Fitting a minibinder to TusB

How can a small helical protein cover a surface where oily side chains lie close to charged ones? Burying the first kind is generally rewarding, while burying the second without a partner is costly. This is the problem posed by the sulfurtransferase complex subunit TusB from Zooshikella, where the site spans helices, strands and loops.

Target sequence: MAILHTVNKSAASHPALEQCLATMQADSALLLIENGVLNAINEGLKADQLALLAAQKRLYVLEVDAIARGITQRLLPNTQLVDDSEFVRLCTVFDTVQSWY

Starting binder, 89 residues: SRRRRRRRRRRRRLMRYFNQLKRLLREFAKDGEDSEESLMEFQRKLKELLKEFMKEFGDDSSADVRFFIRFATKVILFAQKIEFKIYFQ

Co-folded model of the target and the binder:
């Protein structure tokens, strides 16, 4: 069962990302939104684990949130920036969308 | 002209998607947003609607299509907040 996981908080302030990563299966992907996009910068607390996801094309970052926080040039390599259209498409492709607030 | 008629028919199809999405939201709000059964039905119908929309308009960058996508994004995020309240609080 393919799950699109969403995380909206930084690992520095909340366990949501850590909990999400502990649950993820190989056919699942991670979309970072709102303050969750801050996790995808180089040298973040979970950067090693996120870099593995990004290398597998399983790490997405919502573009509007990355732009608003000024981090688009600091994202981990192979991170996939998605606009609203790609976000909607992702939500139709995965079997389930699971939020971590 | 043929181009004008095609543009008019396309605009009507887009408006049908707008109306369907608004109807789903009204029905979900009426049936109770704290109901697991109501949420699952809403999410299933929403996913089906958006699958069809993306087949028809997924490559379209026109302003009215972009507005619909923005609205749909907000609806998806809204449903996820309700889902979290039901299952994880």

All structures and binding effects here are model predictions, not experimental findings. Each candidate is made from the reference, the best design so far, and compared with it. Mutations are always in the binder, and target residues are marked as such.

1. Problem: M40, in the binder's second helix, has no lasting contact with the target. Would M40R be a step backward? Solution: No, the prediction is more like standing still. Arginine finds no partner either, which probably explains the indifference. The starting design remains the reference.

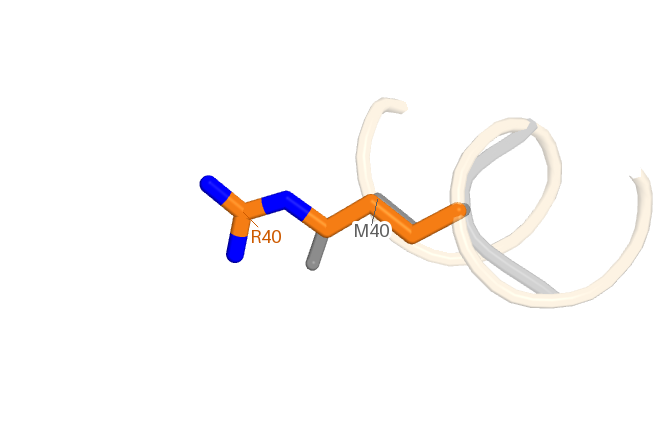
Position 40 with M40R, too far from the target for any of its residues to be drawn; in the close-ups, old side chains are gray, new ones orange and target residues blue. Here and below, any dashes link polar atoms that lie close in one sampled model; a bond that most other predictions lack is treated as absent in the text.

2. Problem: F84, in the third helix, rests against target Y101. Suppose F84A were introduced. What would happen to binding? Solution: It is predicted to improve. Alanine still meets target Y101, and binder E83 gains a hydrogen bond to target S99, although Q80 eases away from target V97. A smaller side chain may let the helix settle more comfortably. This becomes the reference.

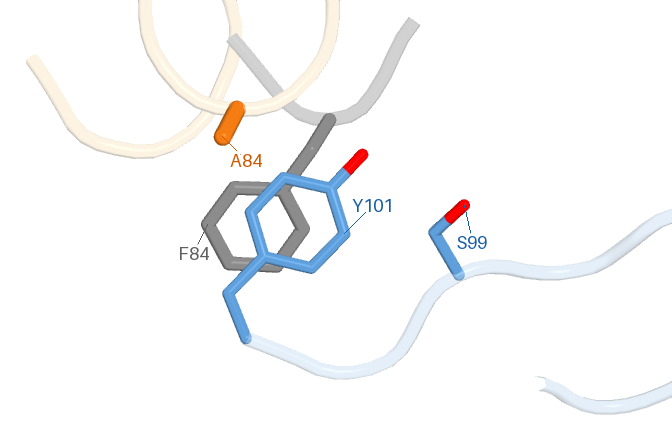
F84A beside target S99 and Y101.

3. Problem: The backbone of loop residue G58 hydrogen-bonds to target R89. In the third helix, I69 touches target D84 and S85, T73 touches target D84 and F87, and L77 touches target F87. Could you say whether G58S, I69Q, T73S and L77A are favourable together? Solution: No, they are predicted to be strongly unfavourable, and the binder cannot be placed with any confidence. Losing so much nonpolar surface may be responsible, but no single mutation can be blamed. The reference stays.

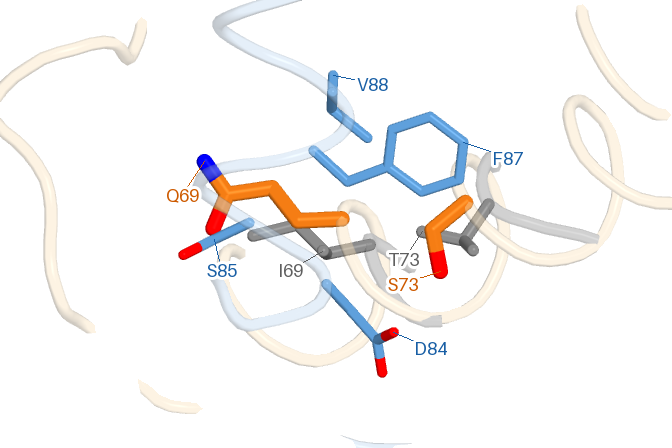
T73S and I69Q with target D84, S85, F87 and V88.

4. Problem: L50, in the second helix, lies against target V88, while Q80, in the third, grazes target T6, I33, V97, S99 and Y101. Identify the impact of L50H with Q80L. Solution: Predicted binding strength decreases. The binder sits differently, and neither new residue holds a contact. Polar histidine may be a poor partner for valine, though either mutation could cause the shift. Both are dropped.

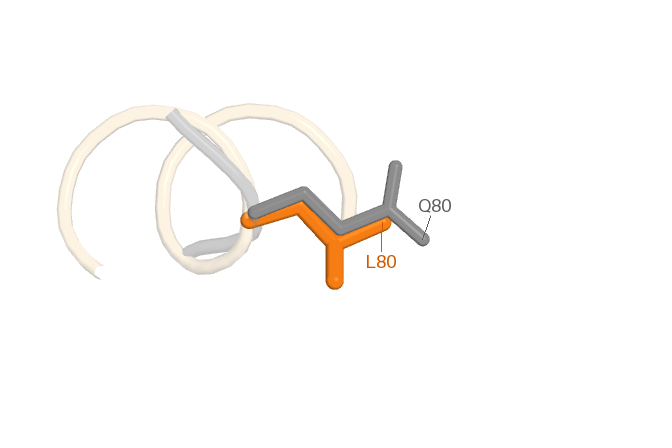
Q80L, with the old binder laid onto the new pose and no target residue near enough to draw.

5. Problem: Y87, in the third helix, makes no consistent target contact. Does Y87R reduce affinity? Solution: Yes, modelled affinity decreases. Arginine just brushes target Q98, and binder F88 now leans on target Y101. These contacts do not explain the decline. The reference is unchanged.

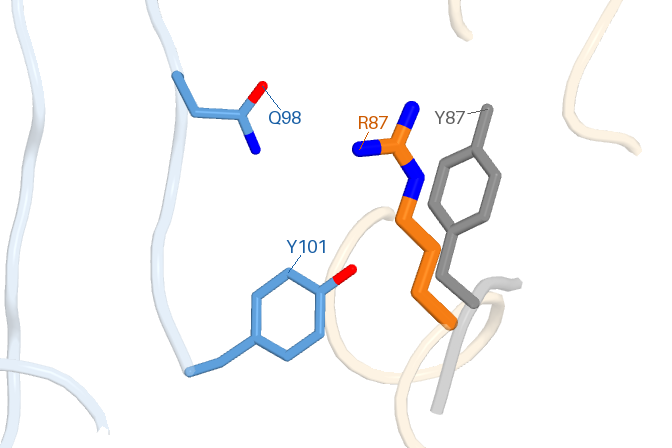
Y87R with target Q98 and Y101.

6. Problem: Q80 still only skims the target residues around it. Would Q80M be a step backward? Solution: No, it is a predicted step forward. Methionine presses against target T6 and F87, although binder R70 loses its salt bridge to target D84. A long, nonpolar side chain probably fills this largely oily spot better than an amide does. The mutation is kept.

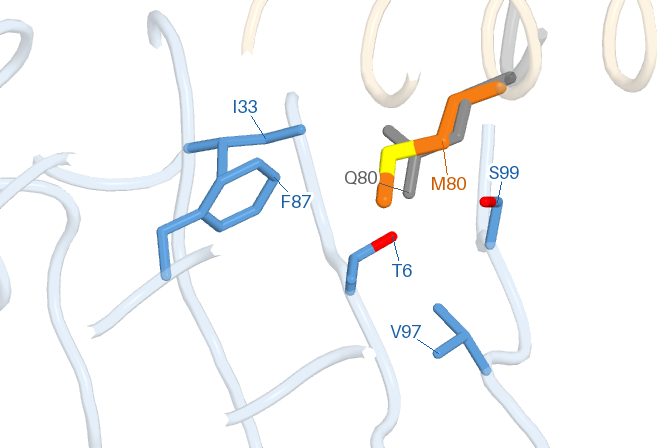
Q80M among target T6, I33, F87, V97 and S99.

7. Problem: T73 touches target D84 and F87, E83 hydrogen-bonds to target S99, and Y87 lacks a partner. Suppose T73V, E83D and Y87R were introduced together. What would happen? Solution: Binding is expected to improve. Valine keeps threonine's contacts, D83 and R87 lightly touch target S99, and binder K81 loses a salt bridge to target E34. Replacing a hydroxyl with a methyl may suit the target's aromatic ring. Since Y87R hurt on its own earlier, the gain plausibly comes from its companions or from context. All three are carried forward.

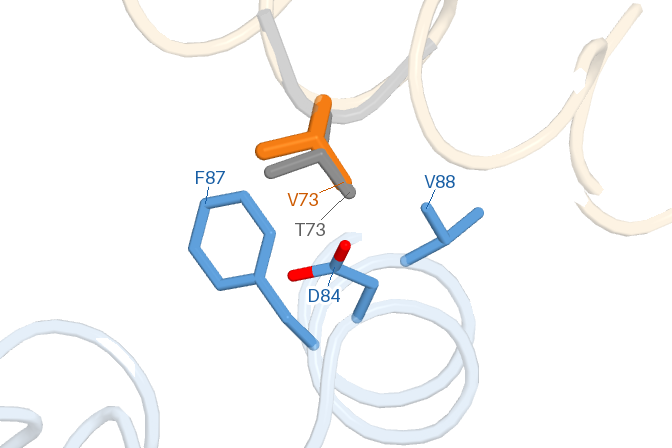
T73V beside target D84, F87 and V88.

8. Problem: In the third helix, M80 contacts target T6, F87 and S99, D83 grazes target S99, and F88 meets target Y101. Are M80V, D83L and F88V a favourable set? Solution: No, the model finds them very unfavourable. V80 reaches only target V97 and S99, L83 skims target V97, and V88 loses touch. The shorter side chains at 80 and 88 probably leave gaps that the restored salt bridge from binder K81 to target E34 cannot offset. None is kept.

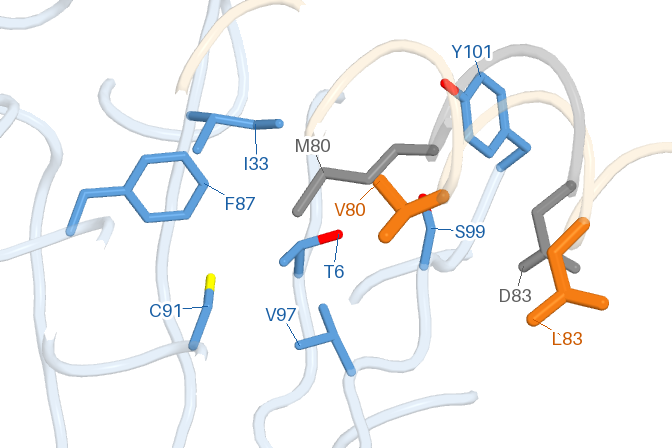
M80V and D83L with target residues including T6, F87, V97 and S99.

9. Problem: M40 remains out of contact, and I69 lies against target D84 and S85. Identify the impact of M40R with I69A. Solution: Predicted binding strength increases. Alanine keeps both contacts, and binder R70 regains its salt bridge to target D84. R40 is again unpartnered and was neutral earlier, so I69A is the likelier cause, perhaps because less bulk suits these polar neighbours. Both join the reference.

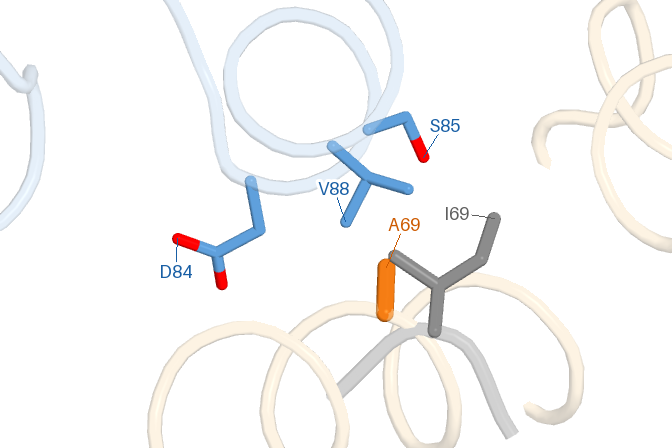
I69A with target D84, S85 and V88.

10. Problem: In the second helix, K47 touches target T92 and hydrogen-bonds to the backbone of target F94 and D95, while M54 covers target V88 and R89. M80 now contacts target T6, V97, S99 and Y101. Do K47H, M54F and M80G reduce affinity? Solution: Yes, computed affinity falls sharply. H47 bonds to the backbone of target C91 instead, F54 loses target V88, and G80 makes only glancing contacts. Binder G58 also loses its bond to target R89. Removing the side chain at 80 is probably costly, but all three may contribute. The reference holds.

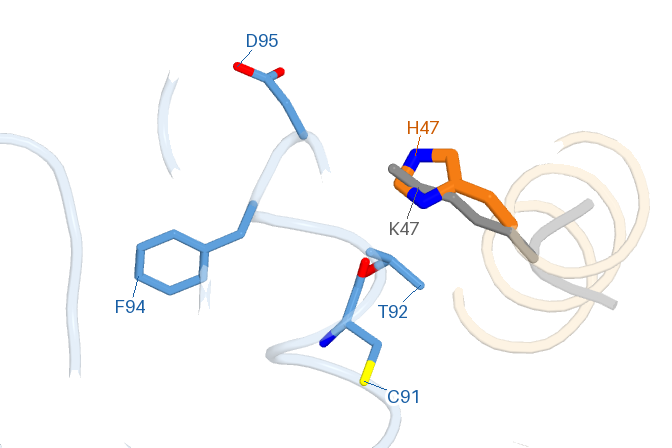
K47H with target C91, T92, F94 and D95.

11. Problem: E27, in the first helix, and E41, in the second, have no regular target partners. L77 rests on target F87, and M80 sits as before. Would E27R, E41R, L77K and M80F be a step backward? Solution: No, the model shows a step forward. K77 lies along target I33 and E34 and forms a salt bridge with target D65. F80 contacts target T6, I33, V97 and S99, while both arginines stay unpartnered. A charge pair beside a well-filled hollow is a plausible reason, though the credit cannot be divided. All four are adopted.

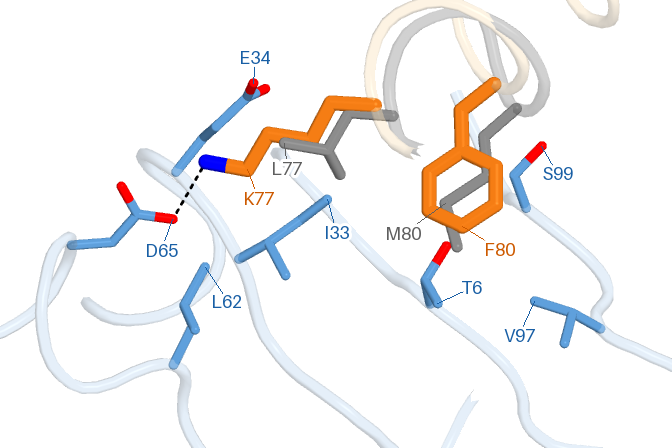
M80F and L77K with target residues including T6, I33, E34, D65 and V97.

12. Problem: In the third helix, A63 and K74 make no sustained target contact, while A69 meets target D84 and S85. Suppose A63P, A69I and K74R were introduced. What would happen? Solution: Binding is predicted to weaken. P63 and R74 remain unengaged and I69 keeps alanine's contacts, but binder R70 loses target D84, despite gains further along the helix. This fits a preference for alanine at 69, though proline could also disturb the helix. The candidate is set aside.

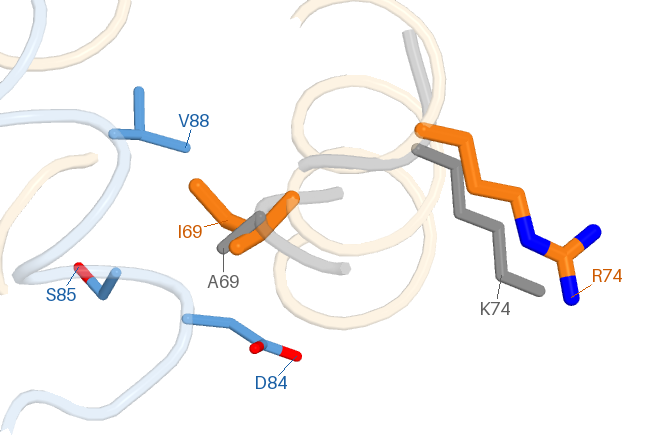
A69I and K74R near target D84, S85 and V88.

13. Problem: L50 touches target V88, A84 touches target Y101, and R87 now hydrogen-bonds to the backbone of target S99. Would you call L50V, A84I and R87T favourable? Solution: No, the prediction is much worse. V50 meets target V88 and T92, I84 spreads across target S99, W100 and Y101, and T87 merely brushes target Q98. Added contacts need not mean a better fit: renewed bulk at 84 and the lost hydrogen bond are both suspects. The reference stands.

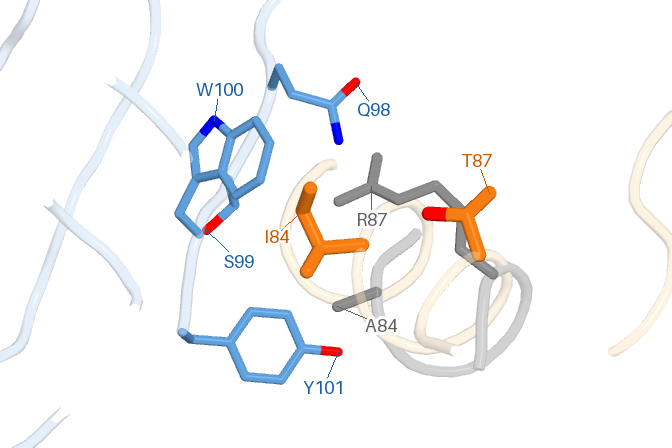
A84I and R87T with target Q98, S99, W100 and Y101, the old binder laid onto the new pose.

14. Problem: K77 runs past target I33 and E34 and pairs with target D65. Identify the impact of K77Y. Solution: Predicted binding strength decreases greatly. Tyrosine touches target I33, E34 and F87 but cannot form the salt bridge, and binder I76 loses target F87. A new salt bridge from binder D59 to target R89 does not compensate. This acidic corner seems to prefer a flexible cation to a bulky ring. Lysine stays.

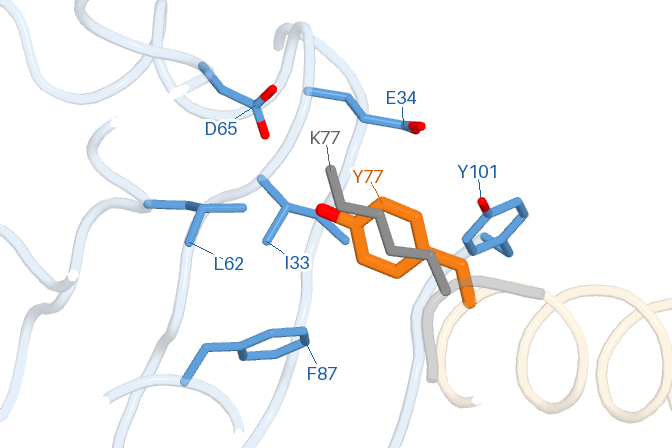
K77Y with target residues including I33, E34, D65 and F87.

15. Problem: F80 contacts target T6, I33, V97 and S99, while neighbouring K81 grazes target E34 and Y101. Do F80L and K81I reduce affinity? Solution: Yes, expected affinity decreases. L80 keeps target V97 and S99, adding a backbone hydrogen bond to the latter, but loses target T6 and I33. I81 rests on target Y101. Leucine probably lacks the reach of methionine or phenylalanine, although its effect is not isolated. Neither is kept.

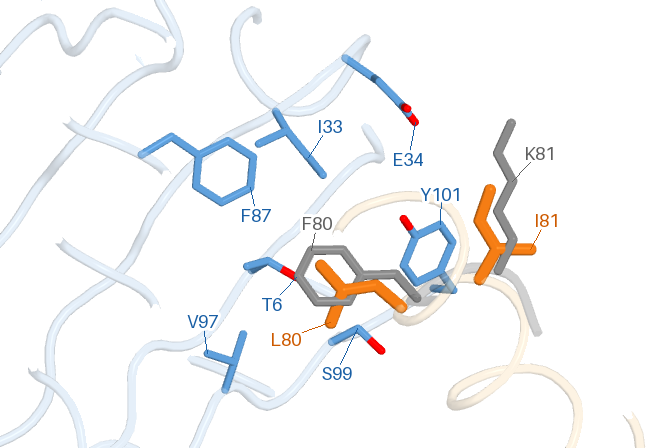
F80L and K81I with target residues including T6, I33, V97, S99 and Y101.

16. Problem: Loop residue D59 skims target R89, A69 meets target D84 and S85, and D83 skims target S99. Would D59S, A69P and D83F be a step backward? Solution: Yes, a large one in the model. S59 and F83 find no partners. P69 keeps alanine's contacts, but binder R70 loses target D84 and I76 loses target C91. Proline lacks the backbone hydrogen that a helix needs and may distort this stretch. The reference is retained.

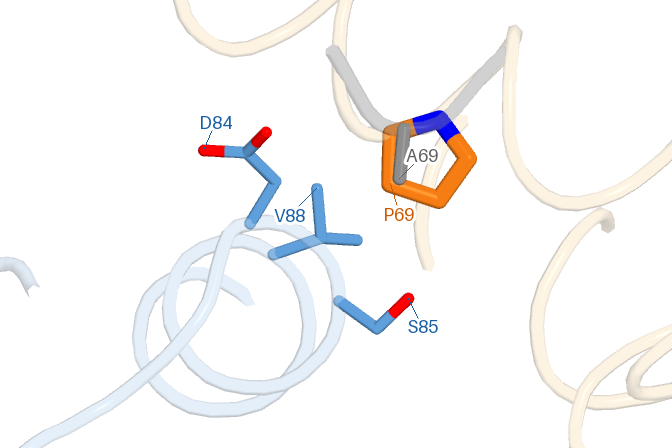
A69P with target D84, S85 and V88.

17. Problem: M15, in the first helix, has no settled target contact, and K81 lightly touches target E34 and Y101. Suppose M15R and K81E were introduced. What would happen? Solution: The model predicts little change. R15 stays unpartnered, and E81 rests on target Y101 close to the like charge of target E34. Binder D59 gains a salt bridge to target R89, so gains and repulsion may cancel. The reference does not change.

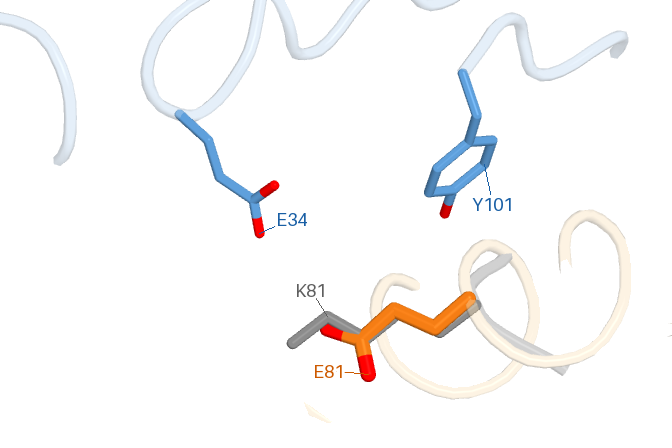
K81E beside target E34 and Y101.

The best design overall is candidate 11. It carries E27R, M40R, E41R, I69A, T73V, L77K, Q80F, E83D, F84A and Y87R, and is predicted to bind far better than the start, with a confidently modelled interface.

Final sequence: SRRRRRRRRRRRRLMRYFNQLKRLLRRFAKDGEDSEESLRRFQRKLKELLKEFMKEFGDDSSADVRFFARFAVKVIKFAFKIDAKIRFQ

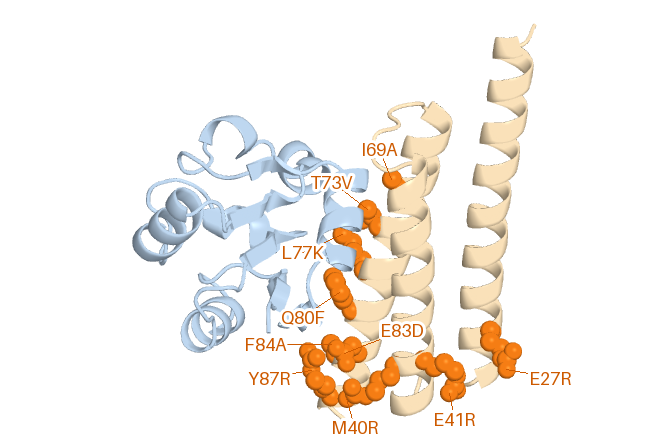
The final complex, with the target pale blue, the binder pale orange and side chains that differ from the start shown as orange spheres.

What does this target want? The predictions favour nonpolar cover for its helical surface: binder L50 and M54 over target V88, and V73 and I76 against target F87. Position 80 appears to need a large hydrophobic side chain, phenylalanine or methionine, reaching target T6. Alanine is favoured at 84, beside target Y101, and probably at 69.

Around this core, the favoured design pairs binder K77 with target D65 and R70 with target D84. Binder K47 and R87 hydrogen-bond to the target's backbone, while the backbone of G58 bonds to target R89.

The predictions argue against tyrosine at 77 and, less surely because these came with other mutations, against shorter side chains at 80, bulky replacements at 84 and proline in the third helix. Arginines at distant positions such as 15 and 40 appear to offer little.